# Designing a minibinder against a phytanoyl-CoA dioxygenase

The target is a phytanoyl-CoA dioxygenase from Pseudomonadota, possibly a single domain of the full protein.

Target sequence: MNFTENGFEILKNFISQEWIGNLIYEINRVGFHKETGGVRNINKKLKIIGEYLASEEFKGKSDSFLPASVRLVRAMLFNKSAESNWYVTWHQDRTVCVSSRFEETGWSIWSVKENMLHVQPPLEVLKNMVTLRIHLDSASNENGCLKVIPNSHTLGILPAEVIANKIASNEIYFCEVDAGDALIMRPLLLHASNKSVAPSNRRVLHFEFSDWPLPEGVYWG

The binder is a miniprotein of 66 residues.

Starting binder sequence: QELIIDIEEDKKNNKFDVRLRPKGSDIVLPIVVYYPSEEFDSDVDIEVDATYKGGKFNVTVTVIFQ

In silico complex, binder last:
């Protein structure tokens, strides 16, 4: 798979079993395994997340696709289970999280969700970002792995009716992974997931990175 | 005409409050978008695409469930 051409790539054995064990232990210790839908700002809620992202293991595995200049934009834990088993509809990730409002051309559609500030940035900002999804559990077509339309990250921000047409007329790729694998993707890649057919855990650490400059005094997150 | 769009989630009431205002205008169109799930769908997002032309708002709201 070619990340540039396809807009995603599966990275086998990205995170060690030792780190997975440590991460799962901390998630369970604070009770986040019981959260439905997901946990936002996981990097601010679990110290081990920052420790992992600063580790030599992470830096060594991410150097080829994350320049040293990138900063973490957003971090989330997705925790799908039998009780939190929902379809994720086809969409593009169109927003970023920032520390404060500002006025700059192309930054529009401000929102507040769970006391966090989000904005739709210019297309070029979204095209410059990398999403990293680290799988703490395996994911298959039967347990609702991510599905994508390859190369769809090149189409810009799409209206819902255009998305429906692309789904009907394009090949769908099912991103099946083993625990410890990662998926890198562009935010504008069309993606979705099905409900799991069988009860299983699907814990995913979702990180977004950018080196796009922000106005003075404004930070990611 | 350029629109200023502001969105606020009220998770307690399972809704999004959307305000659309044409730039340089006192006109405000408030839109409330309710979503059905309270217990099993805590990560709901919306995307708003809108235009204001000839005194008419055209608004498309896409609700994304996770």
């Amino acid at each position: 798979m070619n990340f540039t051409e396809n807009g995603f790539e599966i990275l086998k054995n990205f995170i060690s079993q030792e780190w997975i064990g440590n991460l799962i232990y901390e998630i369970n210790r604070v009770g986040f395994h019981k959260e439905t839908g997901g946990v936002r700002n996981i990097n601010k809620k679990l110290k081990i997340i920052g420790e992992y992202l600063a580790s030599e293991e992470f830096k060594g595995k991410s150097d080829s696709f994350l320049p040293a200049s990138v900063r973490l934009v957003r971090a989330m834990l997705f925790n799908k289970s039998a009780e939190s088993n929902w379809y994720v509809t086809w969409h593009q990730d169109r927003t970023v999280c920032v520390s404060s409002r500002f006025e700059e051309t192309g930054w529009s559609i401000w929102s507040v969700k769970e006391n966090m500030l989000h904005v739709q940035p210019p297309l070029e900002v979204l095209k410059n970002m990398v999403t990293l999804r680290i799988h703490l559990d395996s994911a298959s077509n039967e347990n609702g792995c991510l599905k994508v339309i390859p190369n769809s990250h090149t189409l810009g921000i799409l209206p819902a009716e255009v998305i429906a047409n692309k789904i009907a007329s394009n090949e769908i790729y099912f991103c099946e992974v083993d625990a410890g694998d990662a998926l890198i993707m562009r935010p504008l890649l069309l993606h979705a997931s099905n409900k799991s057919v069988a009860p299983s855990n699907r814990r995913v650490l979702h990180f977004e990175f950018s080196d796009w400059p922000l106005p003075e005094g404004v930070y990611w997150g | 005409q350029e629109l200023i769009i502001d969105i606020e989630e009220d998770k307690k009431n399972n809704k999004f409050d959307v305000r659309l205002r044409p730039k340089g205008s006192d006109i405000v169109l408030p839109i409330v978008v309710y979503y059905p799930s309270e217990e099993f769908d805590s990560d709901v997002d919306i995307e708003v695409d809108a235009t204001y032309k000839g005194g008419k708002f055209n608004v498309t709201v896409t609700v994304i469930f996770q």

The site includes an exposed target strand, I109 to K113, and nearby loops around T36 and from W86 to R94. In the starting design, binder strand 1 pairs with that strand through backbone hydrogen bonds from I5, I7 and E9. Acidic binder residues meet the target's R40, R94, R101 and K113, while the binder's I64 and Q66 rest against the target's H91 and F78.

All structures and binding effects here are inferred by computation, not observed in experiments. Each round mutates the running best, which at first is the starting design. Mutations always refer to the binder.

## Round 1: K11R, E39P and V44G

With K11R, E39P and V44G in place, the binder is predicted to underperform the running best, and the mutations are dropped.

Beforehand, loop residue K11 forms a salt bridge with the target's E114, loop residue E39 grazes the target's T36, and V44 in strand 4 hydrogen-bonds through its backbone to the target's K113. The variant cannot be placed reliably, so its contacts are unknown. Proline restricts a loop and glycine tends to loosen a strand, so either could disturb the binder's shape.

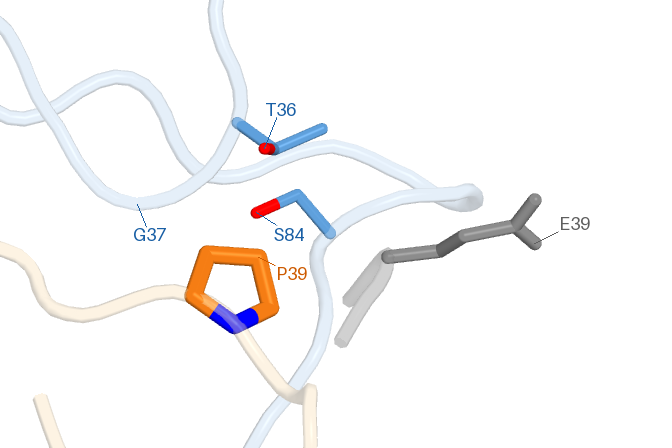
E39P near target T36, G37 and S84, overlaid on the earlier pose, with the old side chain gray, the new one orange and target residues blue. Throughout, dashed lines are the polar contacts of just the one model drawn; the text goes by what most predictions agree on, which may be fewer bonds.

## Round 2: E9R and E47R

In the E9R and E47R variant, predicted recognition of the target is poorer, so the starting design stays.

E9 in strand 1 originally forms a salt bridge with the target's K113, and E47 in strand 4 forms one with the target's R94. No dependable pose emerges for the variant. Both mutations put a positive charge where a positive target residue is waiting, so repulsion is a reasonable inference, though their shares cannot be separated.

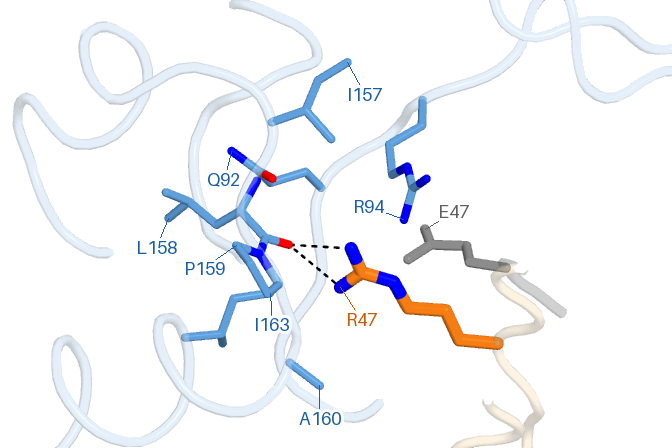
E47R with target Q92, R94 and the stretch from I157 to A160.

## Round 3: I7L, E9H and E47R

The combination of I7L, E9H and E47R hurts predicted binding and is set aside.

In the running best, I7 pairs its backbone with the target's W110 and V112 and leans on S111. The variant's position is too uncertain to read contacts from. Leucine favors strands less than isoleucine does, histidine lacks the negative charge that E9 offers the target's K113, and arginine again would face the target's R94. Any of these may contribute.

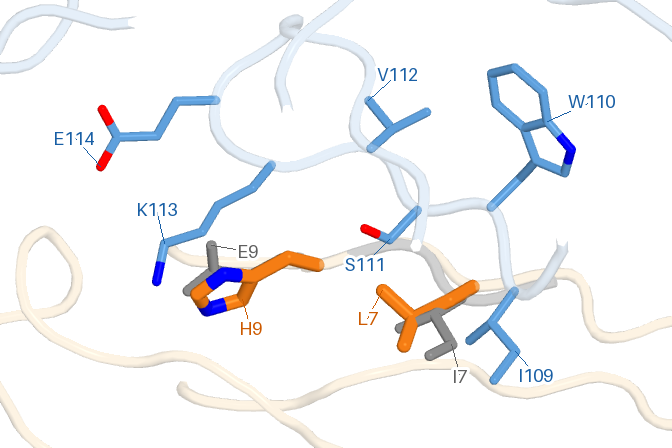
I7L and E9H beside target I109 to E114, overlaid on the earlier pose.

## Round 4: S42P and Q66H

In the modelled complex, the S42P and Q66H variant binds more favorably than the running best and takes its place.

Loop residue S42 hydrogen-bonds to the backbone of the target's T36, whereas P42 lies against the target's W86. At the C-terminus, H66 keeps the contact Q66 has with the target's F78, adds H91 and makes a backbone hydrogen bond to W86. Both new side chains are rings that plausibly suit this aromatic patch.

Elsewhere, the binder's F40 gains a backbone hydrogen bond to the target's T36. The improvement comes even though E9 loses its salt bridge to the target's K113.

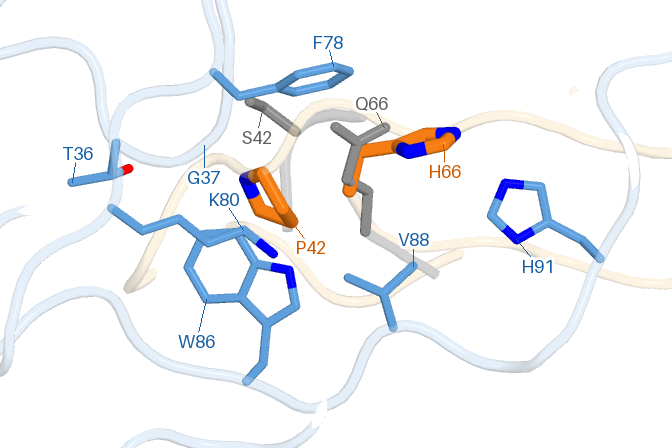
Q66H and S42P among target T36, G37, F78, W86 and H91.

## Round 5: E47Q

With E47Q in place, the binder is expected to outbind the running best, and the mutation is carried forward.

Q47 gives up the salt bridge to the target's R94 but still lies against that residue, and it adds a hydrogen bond to the backbone of the target's Q92. An amide can donate a hydrogen bond as well as accept one, which a carboxylate cannot, and this may explain the gain. Position 47 evidently needs no negative charge.

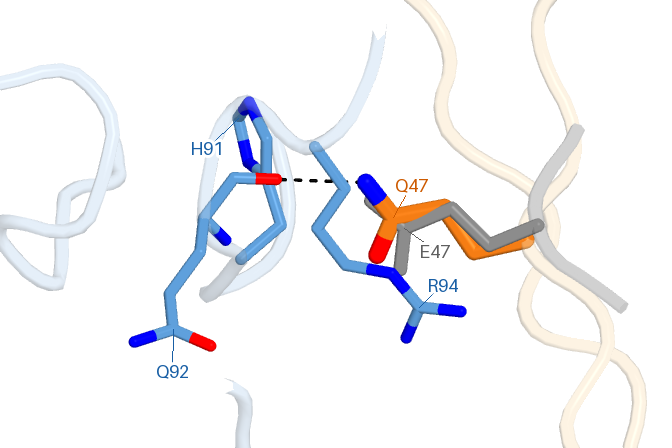
E47Q with target H91, Q92 and R94.

## Round 6: D6E, E9N and P42R

In the D6E, E9N and P42R variant, computed recognition of the target is far poorer, and none of the three is kept.

D6 in strand 1 has a salt bridge with the target's R101, while the longer E6 loses it and only brushes W110. N9 preserves the contacts of E9 with the target's V112 and K113, and R42 rests on W86 as proline does. The lost bridge is the clearest suspect, although adding arginine near a basic site may also cost something.

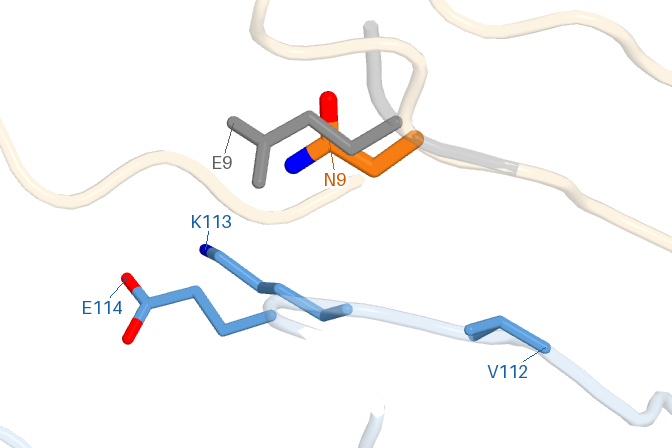
E9N beside target V112, K113 and E114.

## Round 7: E8V and F65M

The paired change of E8V and F65M helps predicted binding, giving a new running best.

Position 8 in strand 1 has only slight contact with the target's V112, before and after. Position 65 in strand 5 keeps its backbone hydrogen bond to the target's W86. These contacts do not explain the gain. Valine's preference for strands may steady the binder's pairing edge, but that is conjecture.

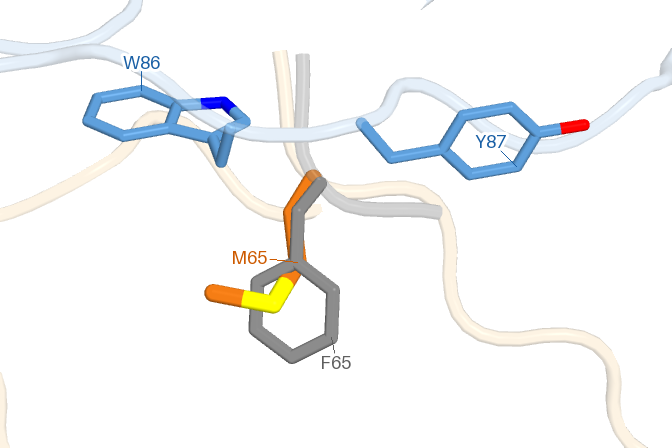
F65M next to target W86 and Y87.

## Round 8: D45E

In the modelled complex, the D45E variant binds about as favorably as the running best, which is retained.

D45 in strand 4 lies against the target's K113 and forms a salt bridge with it. E45 does neither and just reaches T95. Meanwhile the binder's I64 and H66 gain contacts with the target's T89 and H91. Either these compensate, or the bridge contributes little.

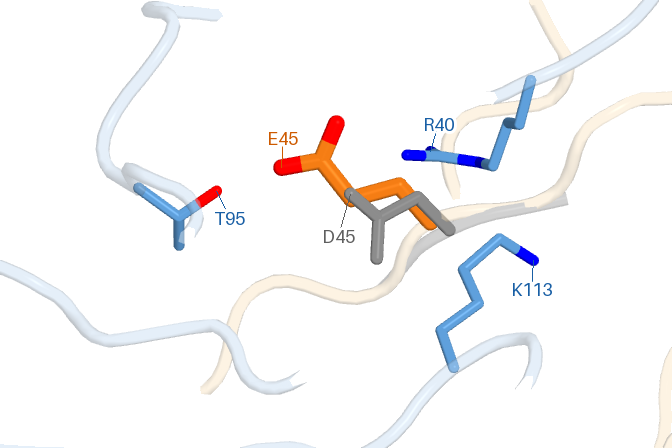
D45E with target R40, T95 and K113.

## Round 9: E9L and F16M

With E9L and F16M in place, the binder is predicted to fall far short of the running best, and both are discarded.

At this stage E9 bridges to the target's R40, pairs with V112 and touches K113, which F16 in strand 2 also contacts. The variant has no trustworthy placement. Removing both an acid and an aromatic ring from around the target's K113 may leave that corner poorly matched.

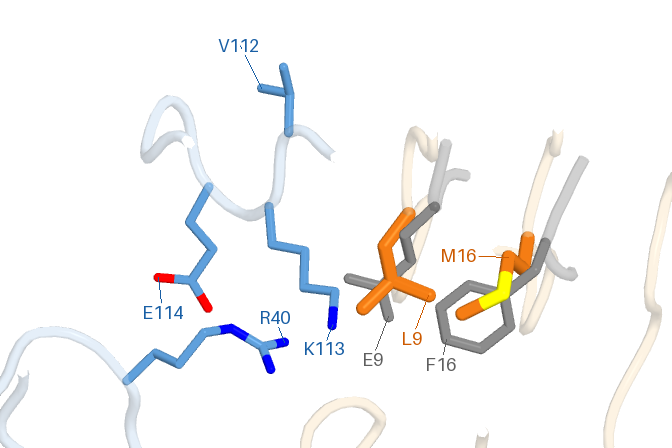
E9L and F16M near target R40, V112, K113 and E114.

## Round 10: Q47R and D49E

In the Q47R and D49E variant, predicted recognition of the target is much poorer, so the running best stands.

R47 loses the hydrogen bonds that Q47 makes to the target's Q92 and R94. It reaches the backbone of L158 instead, but holds its positive charge close to R94. Further along strand 4, E49 keeps the contacts of D49 with the target's P159 and A160 yet loses the salt bridge to R94. That target arginine thus trades an attractive partner for a repulsive one, a likely reason for the drop.

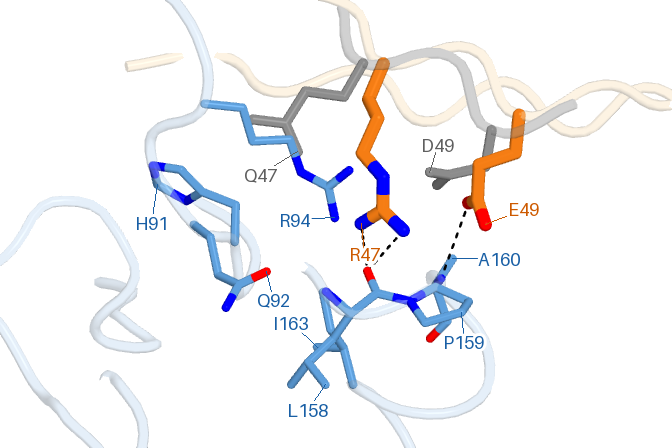
Q47R and D49E with target Q92, R94, L158, P159 and A160.

## Round 11: I5V and D45N

Together, I5V and D45N hurt predicted binding and are not adopted.

Like I5, V5 pairs its backbone with the target's W110 and sits against I109, though with a smaller side chain. N45 loses the salt bridge to the target's K113 and only skims it and R40. Since D45E loses that bridge at no evident cost, the bridge alone is a weak explanation. Loss of the negative charge itself, or thinner packing at position 5, may matter more.

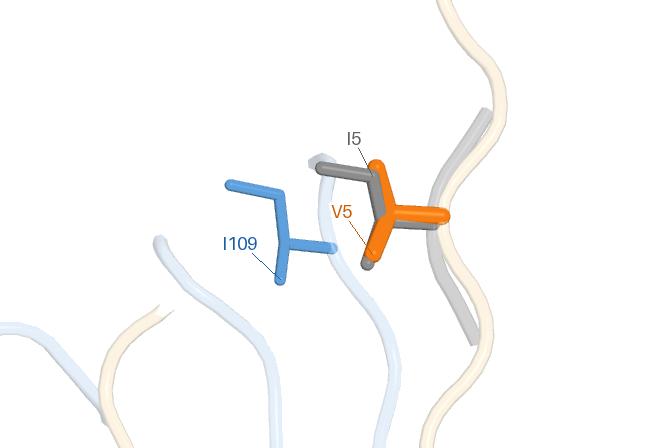
I5V against target I109.

## Round 12: D6Y and F16D

In the modelled complex, the D6Y and F16D variant binds far less favorably than the running best and is left behind.

Y6 cannot replace the salt bridge from D6 to the target's R101, and has only marginal contact there and with W110. D16 scarcely reaches the target's K113, against which F16 rests, and the binder's D45 loses that lysine too. As in round 6, a large drop accompanies loss of the R101 bridge, though again other contacts or residues change with it.

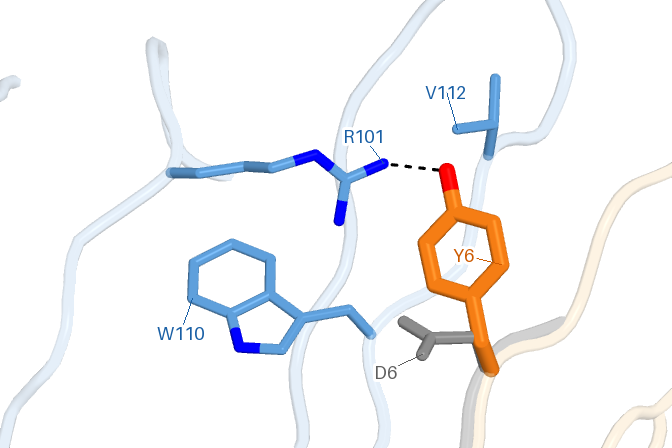
D6Y with target R101, W110 and V112.

## Round 13: F40N

With F40N in place, the binder is predicted to roughly match the running best, so F40 stays.

Both loop residues make a backbone hydrogen bond to the target's T36 and touch E83. Asparagine gives up the packing against T36 but adds a hydrogen bond to the backbone of E83, while the binder's D41 and D43 gain contacts with the target's G37. The exchange looks even, suggesting that position 40 does not require a ring.

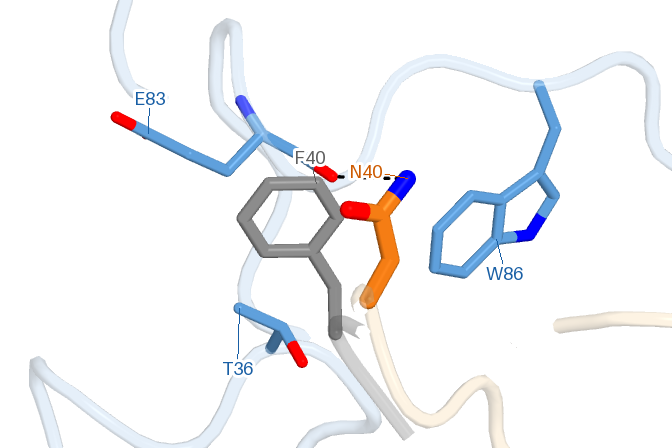
F40N with target T36, E83 and W86.

## Round 14: F16Y, P42W and D45E

In the F16Y, P42W and D45E variant, predicted recognition of the target is better, and all three are carried forward.

Y16 hydrogen-bonds to the target's K113, where F16 simply rests against it. W42 leaves the target's W86 to spread over G37, G38, R40 and F78, hydrogen-bonding to the backbone of G38. Glycines leave backbone exposed, which may suit a broad, flat indole. E45 retains only slight contact with the target's K113.

The pose also shifts. The binder's E2 and L3 engage the target around G106 and S108, while E9 loses its pairing with V112. D45E was neutral alone, which points toward the aromatic mutations, but neither is tested separately.

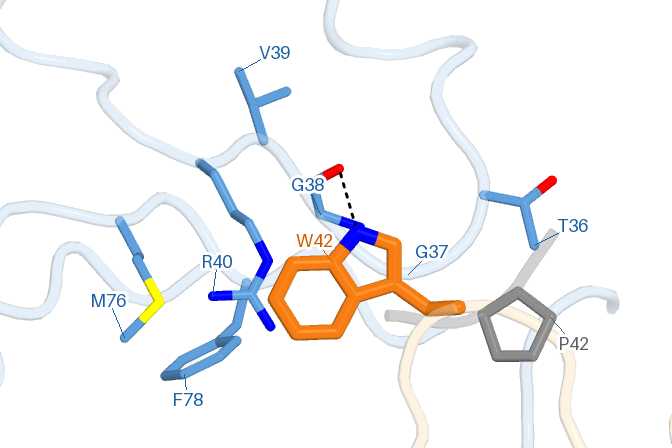
P42W with target G37, G38, R40 and F78.

## Round 15: E2P, I5K and I64K

The combination of E2P, I5K and I64K severely hurts predicted binding, leaving the running best unchanged.

Before mutation, E2 contacts the target's T105, G106 and S108. I5 pairs with the target's S108 and W110 and lies against I109, and I64 in strand 5 rests on the target's H91. The variant's pose is unresolved. Proline removes a polar side chain, and the lysines replace hydrophobic contacts with positive charges at an already basic site, all plausible costs.

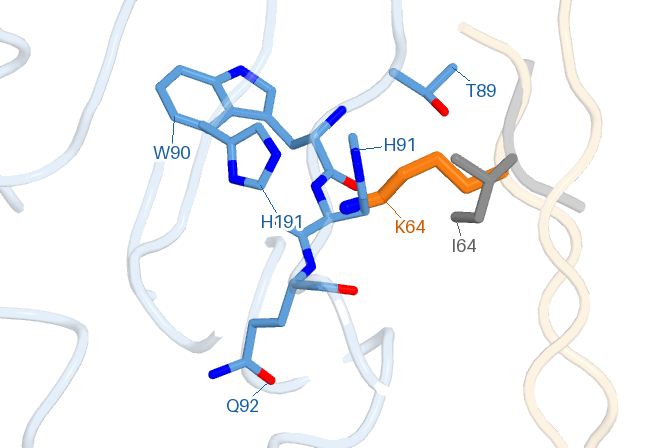
I64K near target T89, W90, H91, Q92 and H191, overlaid on the earlier pose.

## The overall best design

The best design comes from round 14 and differs from the start by E8V, F16Y, S42W, D45E, E47Q, F65M and Q66H. Its predicted binding is far better than that of the starting design, and its interface is modelled with confidence.

Final binder sequence: QELIIDIVEDKKNNKYDVRLRPKGSDIVLPIVVYYPSEEFDWDVEIQVDATYKGGKFNVTVTVIMH

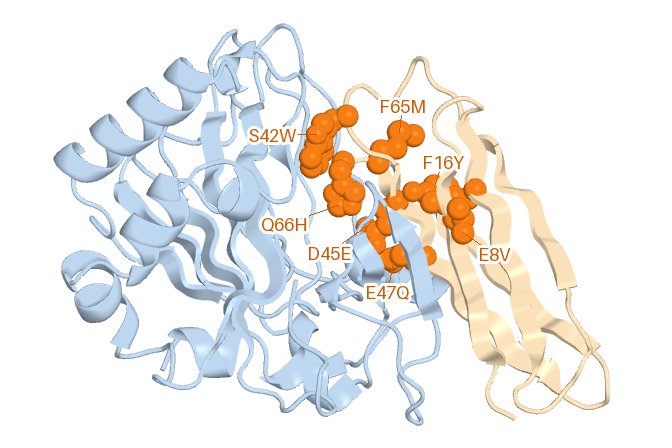
The whole final complex, with the target pale blue, the binder pale orange and side chains that differ from the start as orange spheres.

## What this target wants from a binder

The predictions favor a binder strand paired with the target from S108 to V112, with isoleucines at binder positions 5 and 7 resting on the target's I109 and S111. At the other end of the chain, binder residues I64, M65 and H66 hold the target's W86, T89 and H91 through packing and backbone hydrogen bonds.

They also favor acids that reach the target's basic residues: D6 for R101, D49 for R94, E9 for K113, and D43 for R40 and K113. At position 47, neutral glutamine is preferred to glutamate, the only gain traced to a single mutation. The best model also places tryptophan at 42, over the target's G37 and G38, and tyrosine at 16, beside K113. Binder position 40 tolerates phenylalanine or asparagine, and position 45 either acid.

The predictions argue against adding positive charge, especially at position 47 facing the target's R94, and against replacing D6, E9 or D49, or the hydrophobic I5 and I64. These cautions come from mutations made in groups, so they are less certain for any one position.